User: The target is a nucleotidyltransferase domain-containing protein from Bdellovibrionales.

Target sequence: MGLLRLSKNPVGFDPIVKAKGIVQSIPSKALIRSARIFGSAVSGNMTPDSDLDILLTFDNLNNLELVKNEIFYVIKVDIAIDWIFKIHDDYELNKDIGGVCFEAAHYGKDIL

Starting minibinder: SMDRAMDEIQAVFRRRGLPEPKRSRILLVHQQLPNPDGSLDPGIDIEEAARRMTRITRIPVSPEQAREILADYKRAAQ

Predicted starting complex, target first:
């Protein structure tokens, strides 16, 4: 089999490679300060029904809104993605405190 | 905005007492549409749109609901 073989529930693709490809398809990807995948894609518990969990950070609101608009209206994907958009300073403030920023920082992987 | 559209689309299900689709699934519906403004190509009718929405959201979508959902996407594109 040419795809990564997972134990009992192969999804037929490497979710980290897929997420990197999706992020690289964003026209204004250069405006992304950091990108983290987390959740089941990293823990290895993905099923065909699983979403990708992706957190993106930006230097400012204008960059965030431009990239968010491209994700919502321009790119094409074939998997459900739970996108989280943060100003980078807000992410840095919260990444060691809790919530989704903590999950992305401590249990995620870089995908830029 | 698409965030407002996704809120309104969840409300389509909520006011009928149905489970609300995840926002990730609502976004995927839009991303699978042929046109970014939520319009349908001439060869895709509302019943086919409802079938695609059902498949993607994992929740039954009637043609009437599909019409409401497409109107919400169209507003978001403006």
């Amino acid at each position: 089999m040419g795809l990564l073989r997972l134990s009992k529930n192969p999804v037929g693709f490497d979710p980290i490679v897929k997420a990197k490809g999706i992020v690289q398809s964003i026209p204004s990807k250069a405006l992304i300060r950091s990108a983290r995948i987390f959740g089941s894609a990293v823990s290895g518990n993905m099923t065909p029904d699983s979403d990708l969990d992706i957190l993106l950070t930006f230097d400012n609101l204008n960059n965030l809104e431009l990239v968010k608009n491209e994700i919502f209206y321009v790119i094409k994907v074939d998997i459900a993605i739970d996108w989280i958009f943060k100003i980078h300073d807000d992410y840095e403030l919260n990444k060691d405190i809790g919530g989704v920023c903590f999950e992305a920082a401590h249990y995620g992987k870089d995908i830029l | 905005s698409m965030d407002r559209a996704m809120d309104e689309i969840q409300a389509v299900f909520r006011r009928r007492g149905l489970p609300e689709p995840k926002r990730s699934r609502i976004l995927l519906v839009h991303q699978q549409l042929p046109n970014p403004d939520g319009s349908l190509d001439p060869g895709i009718d509302i019943e086919e749109a409802a079938r695609r929405m059902t498949r993607i959201t994992r929740i039954p979508v009637s043609p009437e609901q599909a019409r409401e959902i497409l109107a919400d996407y169209k507003r978001a594109a403006q």

All structures and changes in binding discussed here are predictions, not measurements.

What does L27E do? The binder's L27, in helix 2, rests against the target's F72.

Advisor: Predicted affinity decreases sharply. E27 still touches F72, but a carboxylate is a poor partner for an aromatic ring, and shielding its charge from water is probably costly. The starting design remains the incumbent.

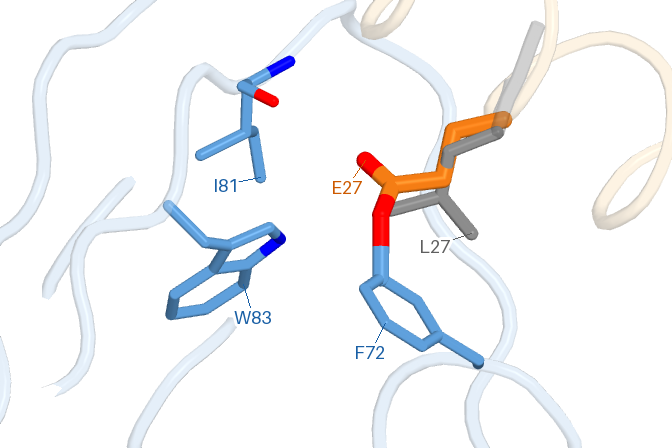
L27E beside the target's F72, I81 and W83, with the old side chain gray, the new one orange and target residues blue. Here and below, any dashes link polar atoms that lie close in one sampled model; a bond that most other predictions lack is treated as absent in the text.

User: And H30F? In the same helix, H30 hydrogen-bonds to the backbone of the target's F72.

Advisor: Predicted affinity increases, making this variant the incumbent. F30 gives up the hydrogen bond and has no consistent target contact, so the contacts do not explain the gain.

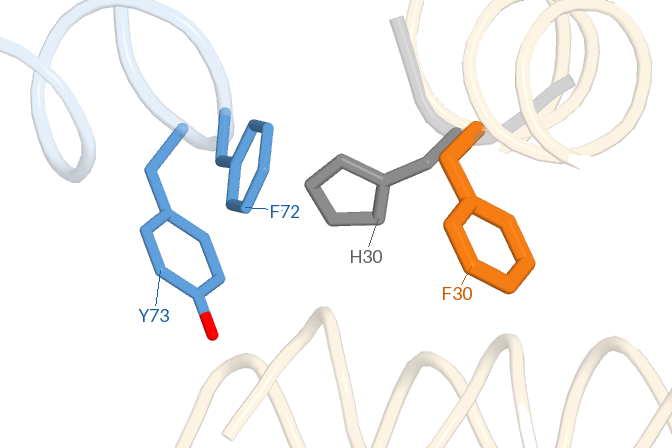
H30F with the target's F72 and Y73.

User: Next door, the binder's Q31 hydrogen-bonds to the backbone of the target's I71. What about Q31E?

Advisor: There is a large decrease in predicted affinity, and the variant cannot be placed reliably on the target. Glutamine's amide can donate a hydrogen bond to a backbone carbonyl. Glutamate, though similar in shape, cannot, and that is the likely problem.

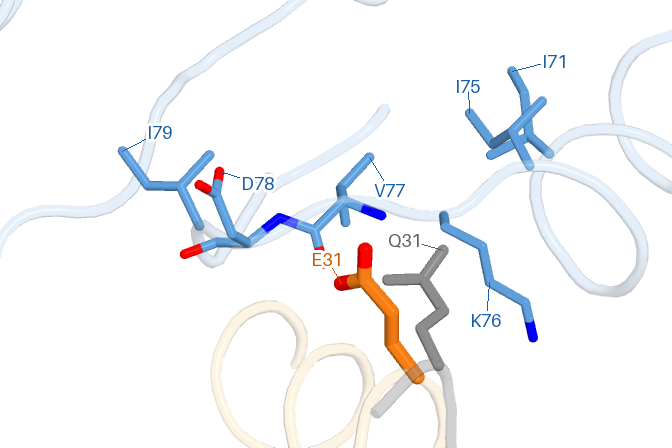
Q31E laid onto the incumbent's pose, near the target's I71 and I75 through I79.

User: How does S24I+A76E fare? S24, in helix 2, hydrogen-bonds to the target's D51 and touches D82. The binder's A76, in helix 4, makes a backbone hydrogen bond to the target's Y73.

Advisor: Predicted affinity decreases greatly, with no dependable binding arrangement. Isoleucine removes a hydroxyl and adds bulk beside acidic target residues, which could be harmful, but its effect cannot be separated from that of A76E.

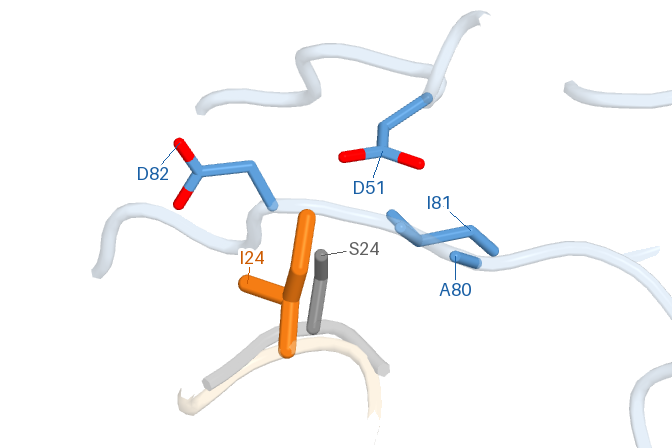
S24I with the target's D51, A80, I81 and D82.

User: The binder's L28, in helix 2, lies against the target's loop from V77 to A80. What happens with L28W?

Advisor: It brings a steep decrease in predicted affinity. W28 touches D78, I79 and A80 and hydrogen-bonds to the backbone of V77, but elsewhere the binder's M2 loses its backbone hydrogen bond to the target's Y73. The large ring may shift how the binder sits.

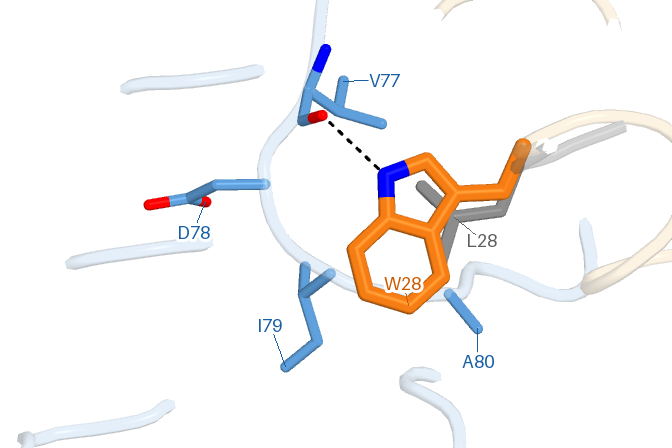
L28W with the target's V77 through A80.

User: What about S24E alone, replacing the serine that bonds to the target's D51 and touches D82?

Advisor: Predicted affinity decreases strongly, and the binder's position becomes uncertain. A longer, negative side chain between two aspartates probably brings both crowding and repulsion, and it lacks the hydroxyl that served D51.

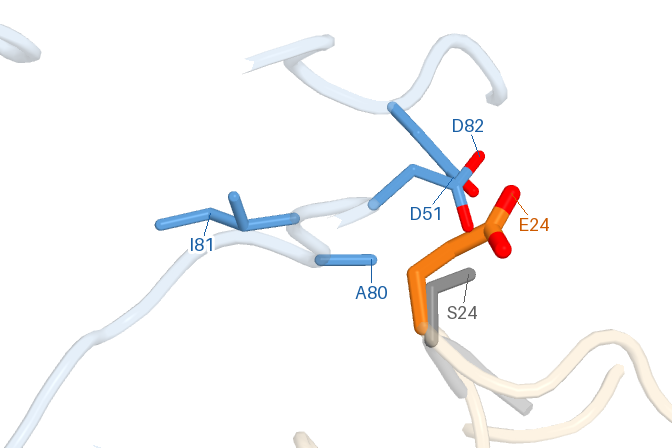
S24E laid onto the incumbent's pose, near the target's D51 and A80 through D82.

User: Take Q31K+Q32L. Q31 bonds to the backbone of the target's I71, while the binder's Q32, also in helix 2, only grazes V77 and D78 in the incumbent.

Advisor: Predicted affinity increases, and both mutations join H30F in the new incumbent. K31 hydrogen-bonds to the backbone of the target's I71, F72 and I75, and L32 leans on D78, although L28 loses touch with V77. Lysine plausibly suits the carbonyls exposed where the target's helix ends, but this variant cannot divide the credit between the mutations.

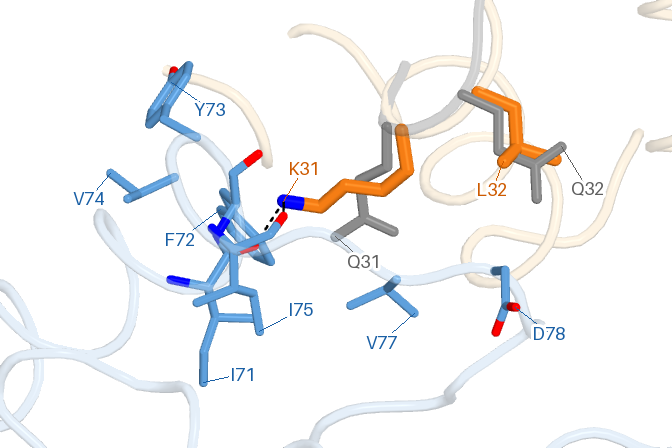
Q31K+Q32L with the target's I71 through I75, V77 and D78.

User: What does S24A+L28F do? S24 now bonds to the target's D51 and touches A80, I81 and D82, and L28 contacts D78, I79 and A80.

Advisor: The pair decreases predicted affinity by a wide margin. A24 keeps the same neighbors without the hydrogen bond. F28 keeps leucine's partners, but the binder's L32 comes off the target's D78. The missing hydroxyl, the bulkier ring or both could be responsible.

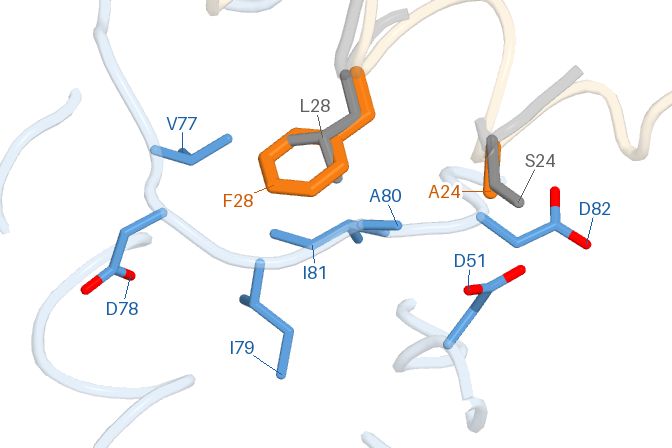
S24A+L28F with the target's D51 and V77 through D82.

User: The binder's P34 sits in a loop after helix 2 and has no lasting contact with the target. How about P34I?

Advisor: An increase in predicted affinity makes this the incumbent. I34 does not engage the target either, but the binder's F30 now packs against the target's Y73. The effect is presumably indirect: removing proline's backbone constraint may let the end of the helix settle differently.

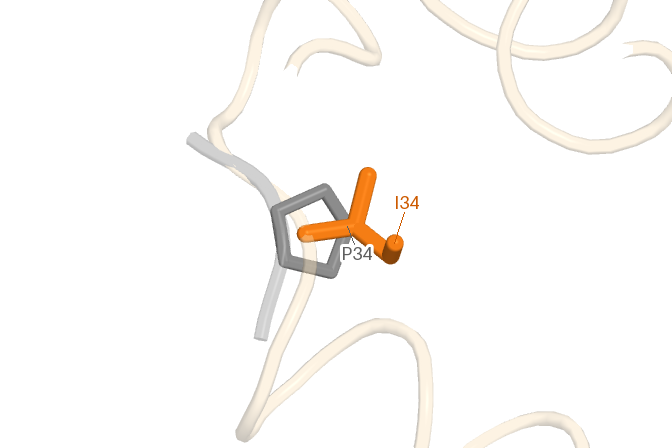
P34I, with no target residue close enough to be drawn.

User: And R58A? R58, in a binder loop, forms a salt bridge with the target's D49.

Advisor: Predicted affinity decreases, so arginine stays. A58 makes no stable contact with the target, which suggests that the charge pair contributes usefully.

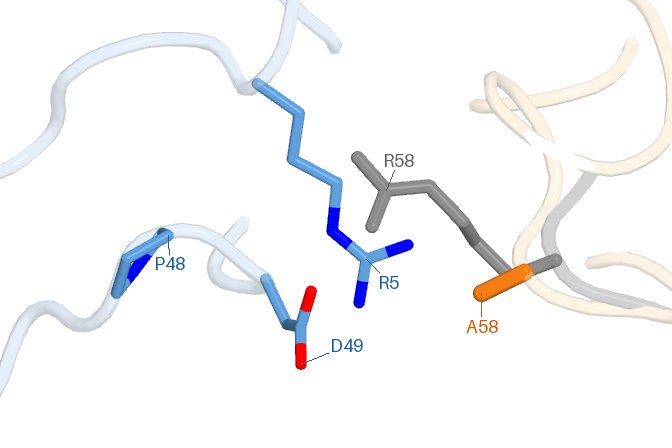
R58A with the target's R5, P48 and D49.

User: What about L28I+K31H? L28 rests on the target's D78, I79 and A80, and K31 bonds to the backbone of I71, F72 and I75.

Advisor: Predicted affinity decreases substantially. I28 keeps the same partners. H31 bonds to the backbone of the target's I71, F72 and V77, and both touches K76 and makes a backbone hydrogen bond with it. The binder's R58 gains a bond to the backbone of the target's P48.

However, the binder's R25 loses its salt bridge to the target's D51, and F30 and A76 both lose the target's Y73. The new contacts seem not to repay these wider losses, and neither mutation can be singled out.

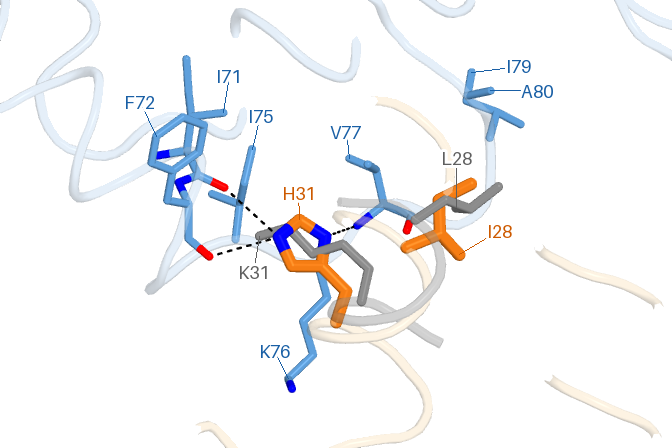
L28I+K31H with the target's I71, F72, I75, K76, V77, I79 and A80.

User: K31Q puts the original glutamine in place of the lysine bonded to the target's I71, F72 and I75. What follows?

Advisor: A large decrease in predicted affinity. Of those partners Q31 keeps only I71, while adding a backbone hydrogen bond to the target's K76. The binder's L28 regains V77, but F30 leaves Y73 and L32 leaves D78. This isolates the lysine's value in the incumbent, probably a matter of its reach and its charged amino group.

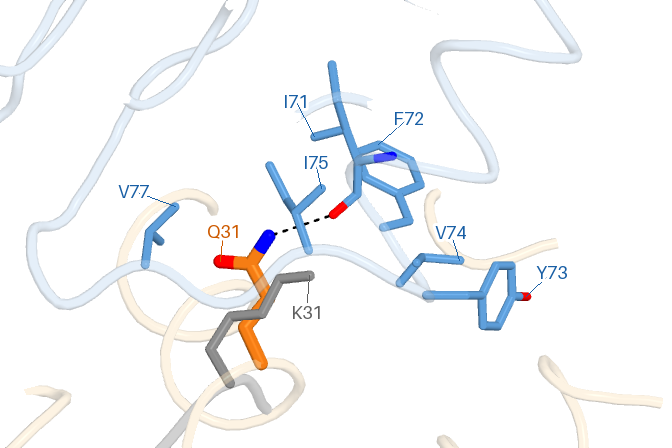
K31Q with the target's I71 through I75 and V77.

User: How does L27F compare with the leucine, which contacts the target's F72?

Advisor: Here predicted affinity decreases. F27 reaches further, touching the target's I71, F72, V77, I81 and W83. The binder's S24, F30 and A77 gain packing against the target's D51, F72 and Y73, respectively, but F30's contact with Y73 and M2's backbone bond to it disappear. The ring may fill the hydrophobic patch at the cost of displacing its neighbors.

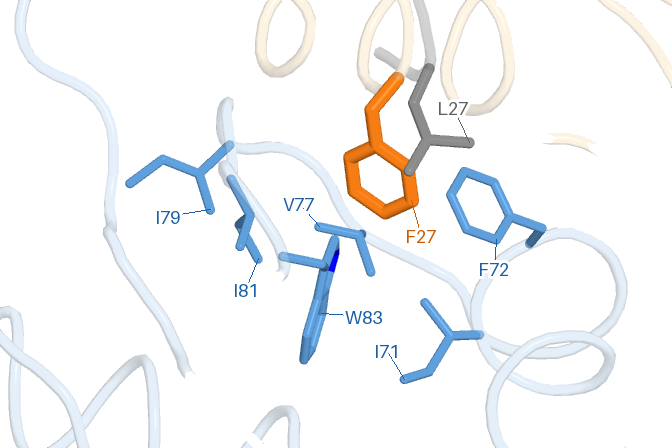
L27F with the target's I71, F72, V77, I79, I81 and W83.

User: And L28F by itself, where leucine meets the target's D78, I79 and A80?

Advisor: Predicted affinity decreases heavily, so this mutation is costly even without S24A. F28 touches the same residues, yet the binder's S24, F30 and L32 lose their packing against the target's A80, Y73 and D78, respectively. As with tryptophan, a ring seems to unsettle a fit that suits leucine's shape.

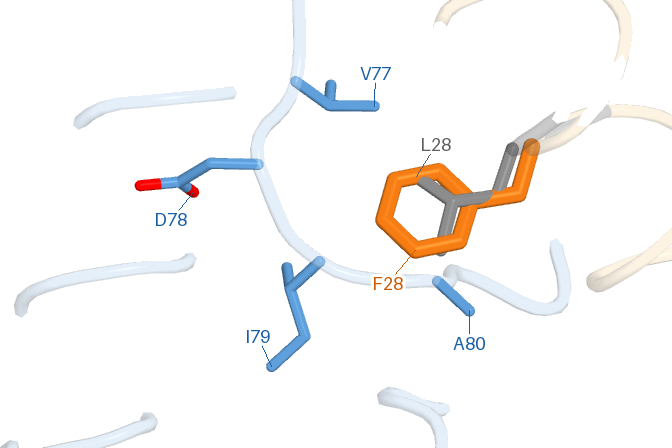
L28F with the target's V77 through A80.

User: What does D3S+K31I do? The binder's D3, in helix 1, forms a salt bridge with the target's K68 and touches F72. K31 bonds to the backbone of I71, F72 and I75.

Advisor: The decrease in predicted affinity is large, and no trustworthy pose emerges. Serine cannot form the salt bridge, and isoleucine's side chain cannot donate hydrogen bonds. The other variants at position 31 make K31I a suspect, but the share due to D3S is unknown.

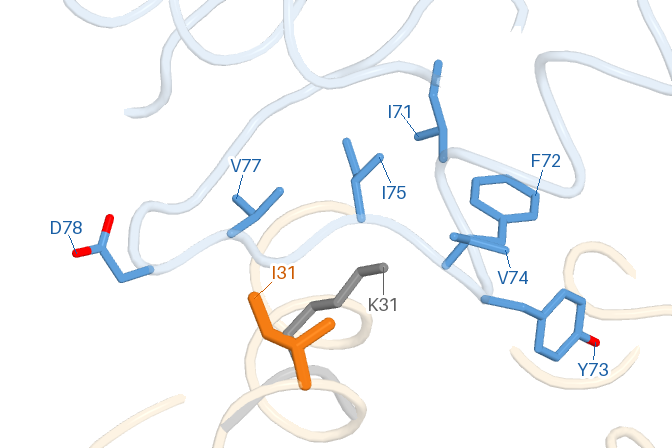
K31I laid onto the incumbent's pose, near the target's I71 through I75, V77 and D78.

User: The binder's L32 leans on the target's D78. What about L32A?

Advisor: Predicted affinity decreases steeply. A32 has no regular contact with the target, and the binder's F30 loses the target's Y73. Leucine's length probably helps hold this end of helix 2 against the target's loop.

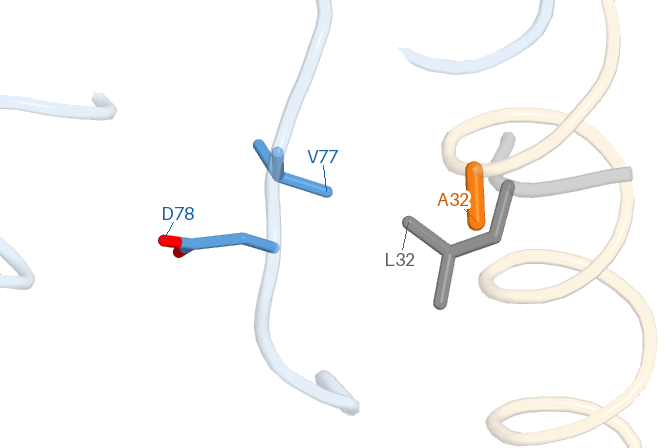
L32A with the target's V77 and D78.

User: And K31P, replacing the lysine that bonds to the backbone of the target's I71, F72 and I75?

Advisor: Predicted affinity again decreases greatly, and the complex cannot be modelled with confidence. Proline offers no hydrogen-bond donor and is likely to distort helix 2 as well.

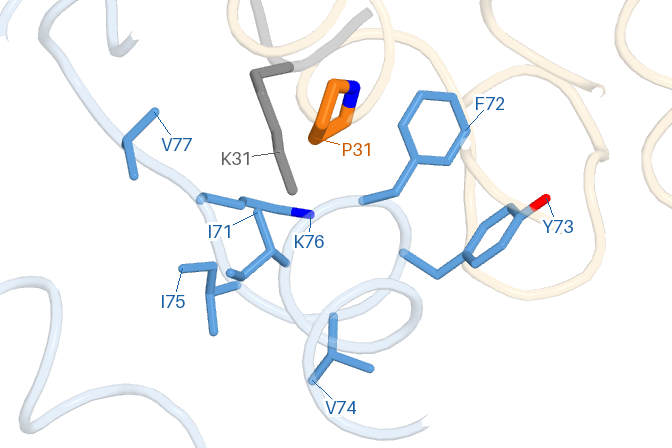
K31P laid onto the incumbent's pose, near the target's I71 through V77.

User: Which design comes out best overall?

Advisor: The incumbent, carrying H30F+Q31K+Q32L+P34I. Its predicted affinity is far higher than the starting design's, and its interface is modelled with confidence.

Final sequence: SMDRAMDEIQAVFRRRGLPEPKRSRILLVFKLLINPDGSLDPGIDIEEAARRMTRITRIPVSPEQAREILADYKRAAQ

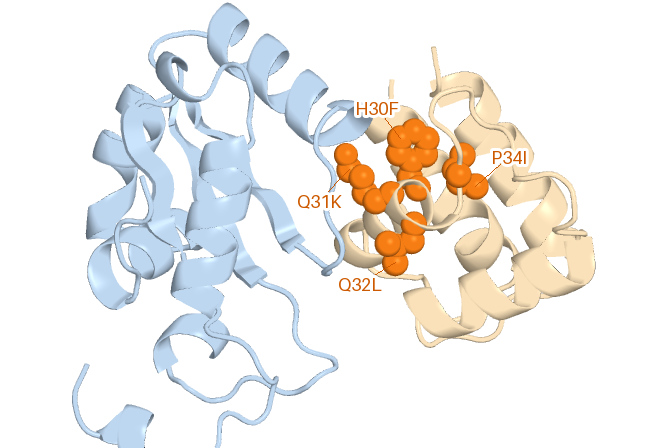
The whole final complex, with the target pale blue, the binder pale orange and the side chains that differ from the start as orange spheres.

User: So what does this target want from a binder?

Advisor: The predictions favor an interface built on the binder's helix 2. Position 31 does best with lysine, donating hydrogen bonds to the backbone of the target's I71, F72 and I75. Leucine is favored at 27 against the target's F72, at 28 against D78 through A80, and at 32 against D78. Phenylalanine at 30 and isoleucine at 34 both help, though the reasons are less clear.

The target's acidic D49 and D51 are met by the binder's small, polar S24 and positive R25 and R58. Around the target's K68, F72 and Y73, the binder's M2, D3, M6 and A76 complete the modelled interface. Of these supporting residues, only S24 and R58 are tested individually.

The predictions argue against glutamate at binder positions 24, 27 or 31, aromatic rings at 27 or 28, alanine at 32 or 58, and giving up K31. Extra contacts at one position are not enough: the predictions favor side chains that fit while leaving the rest of the interface in place.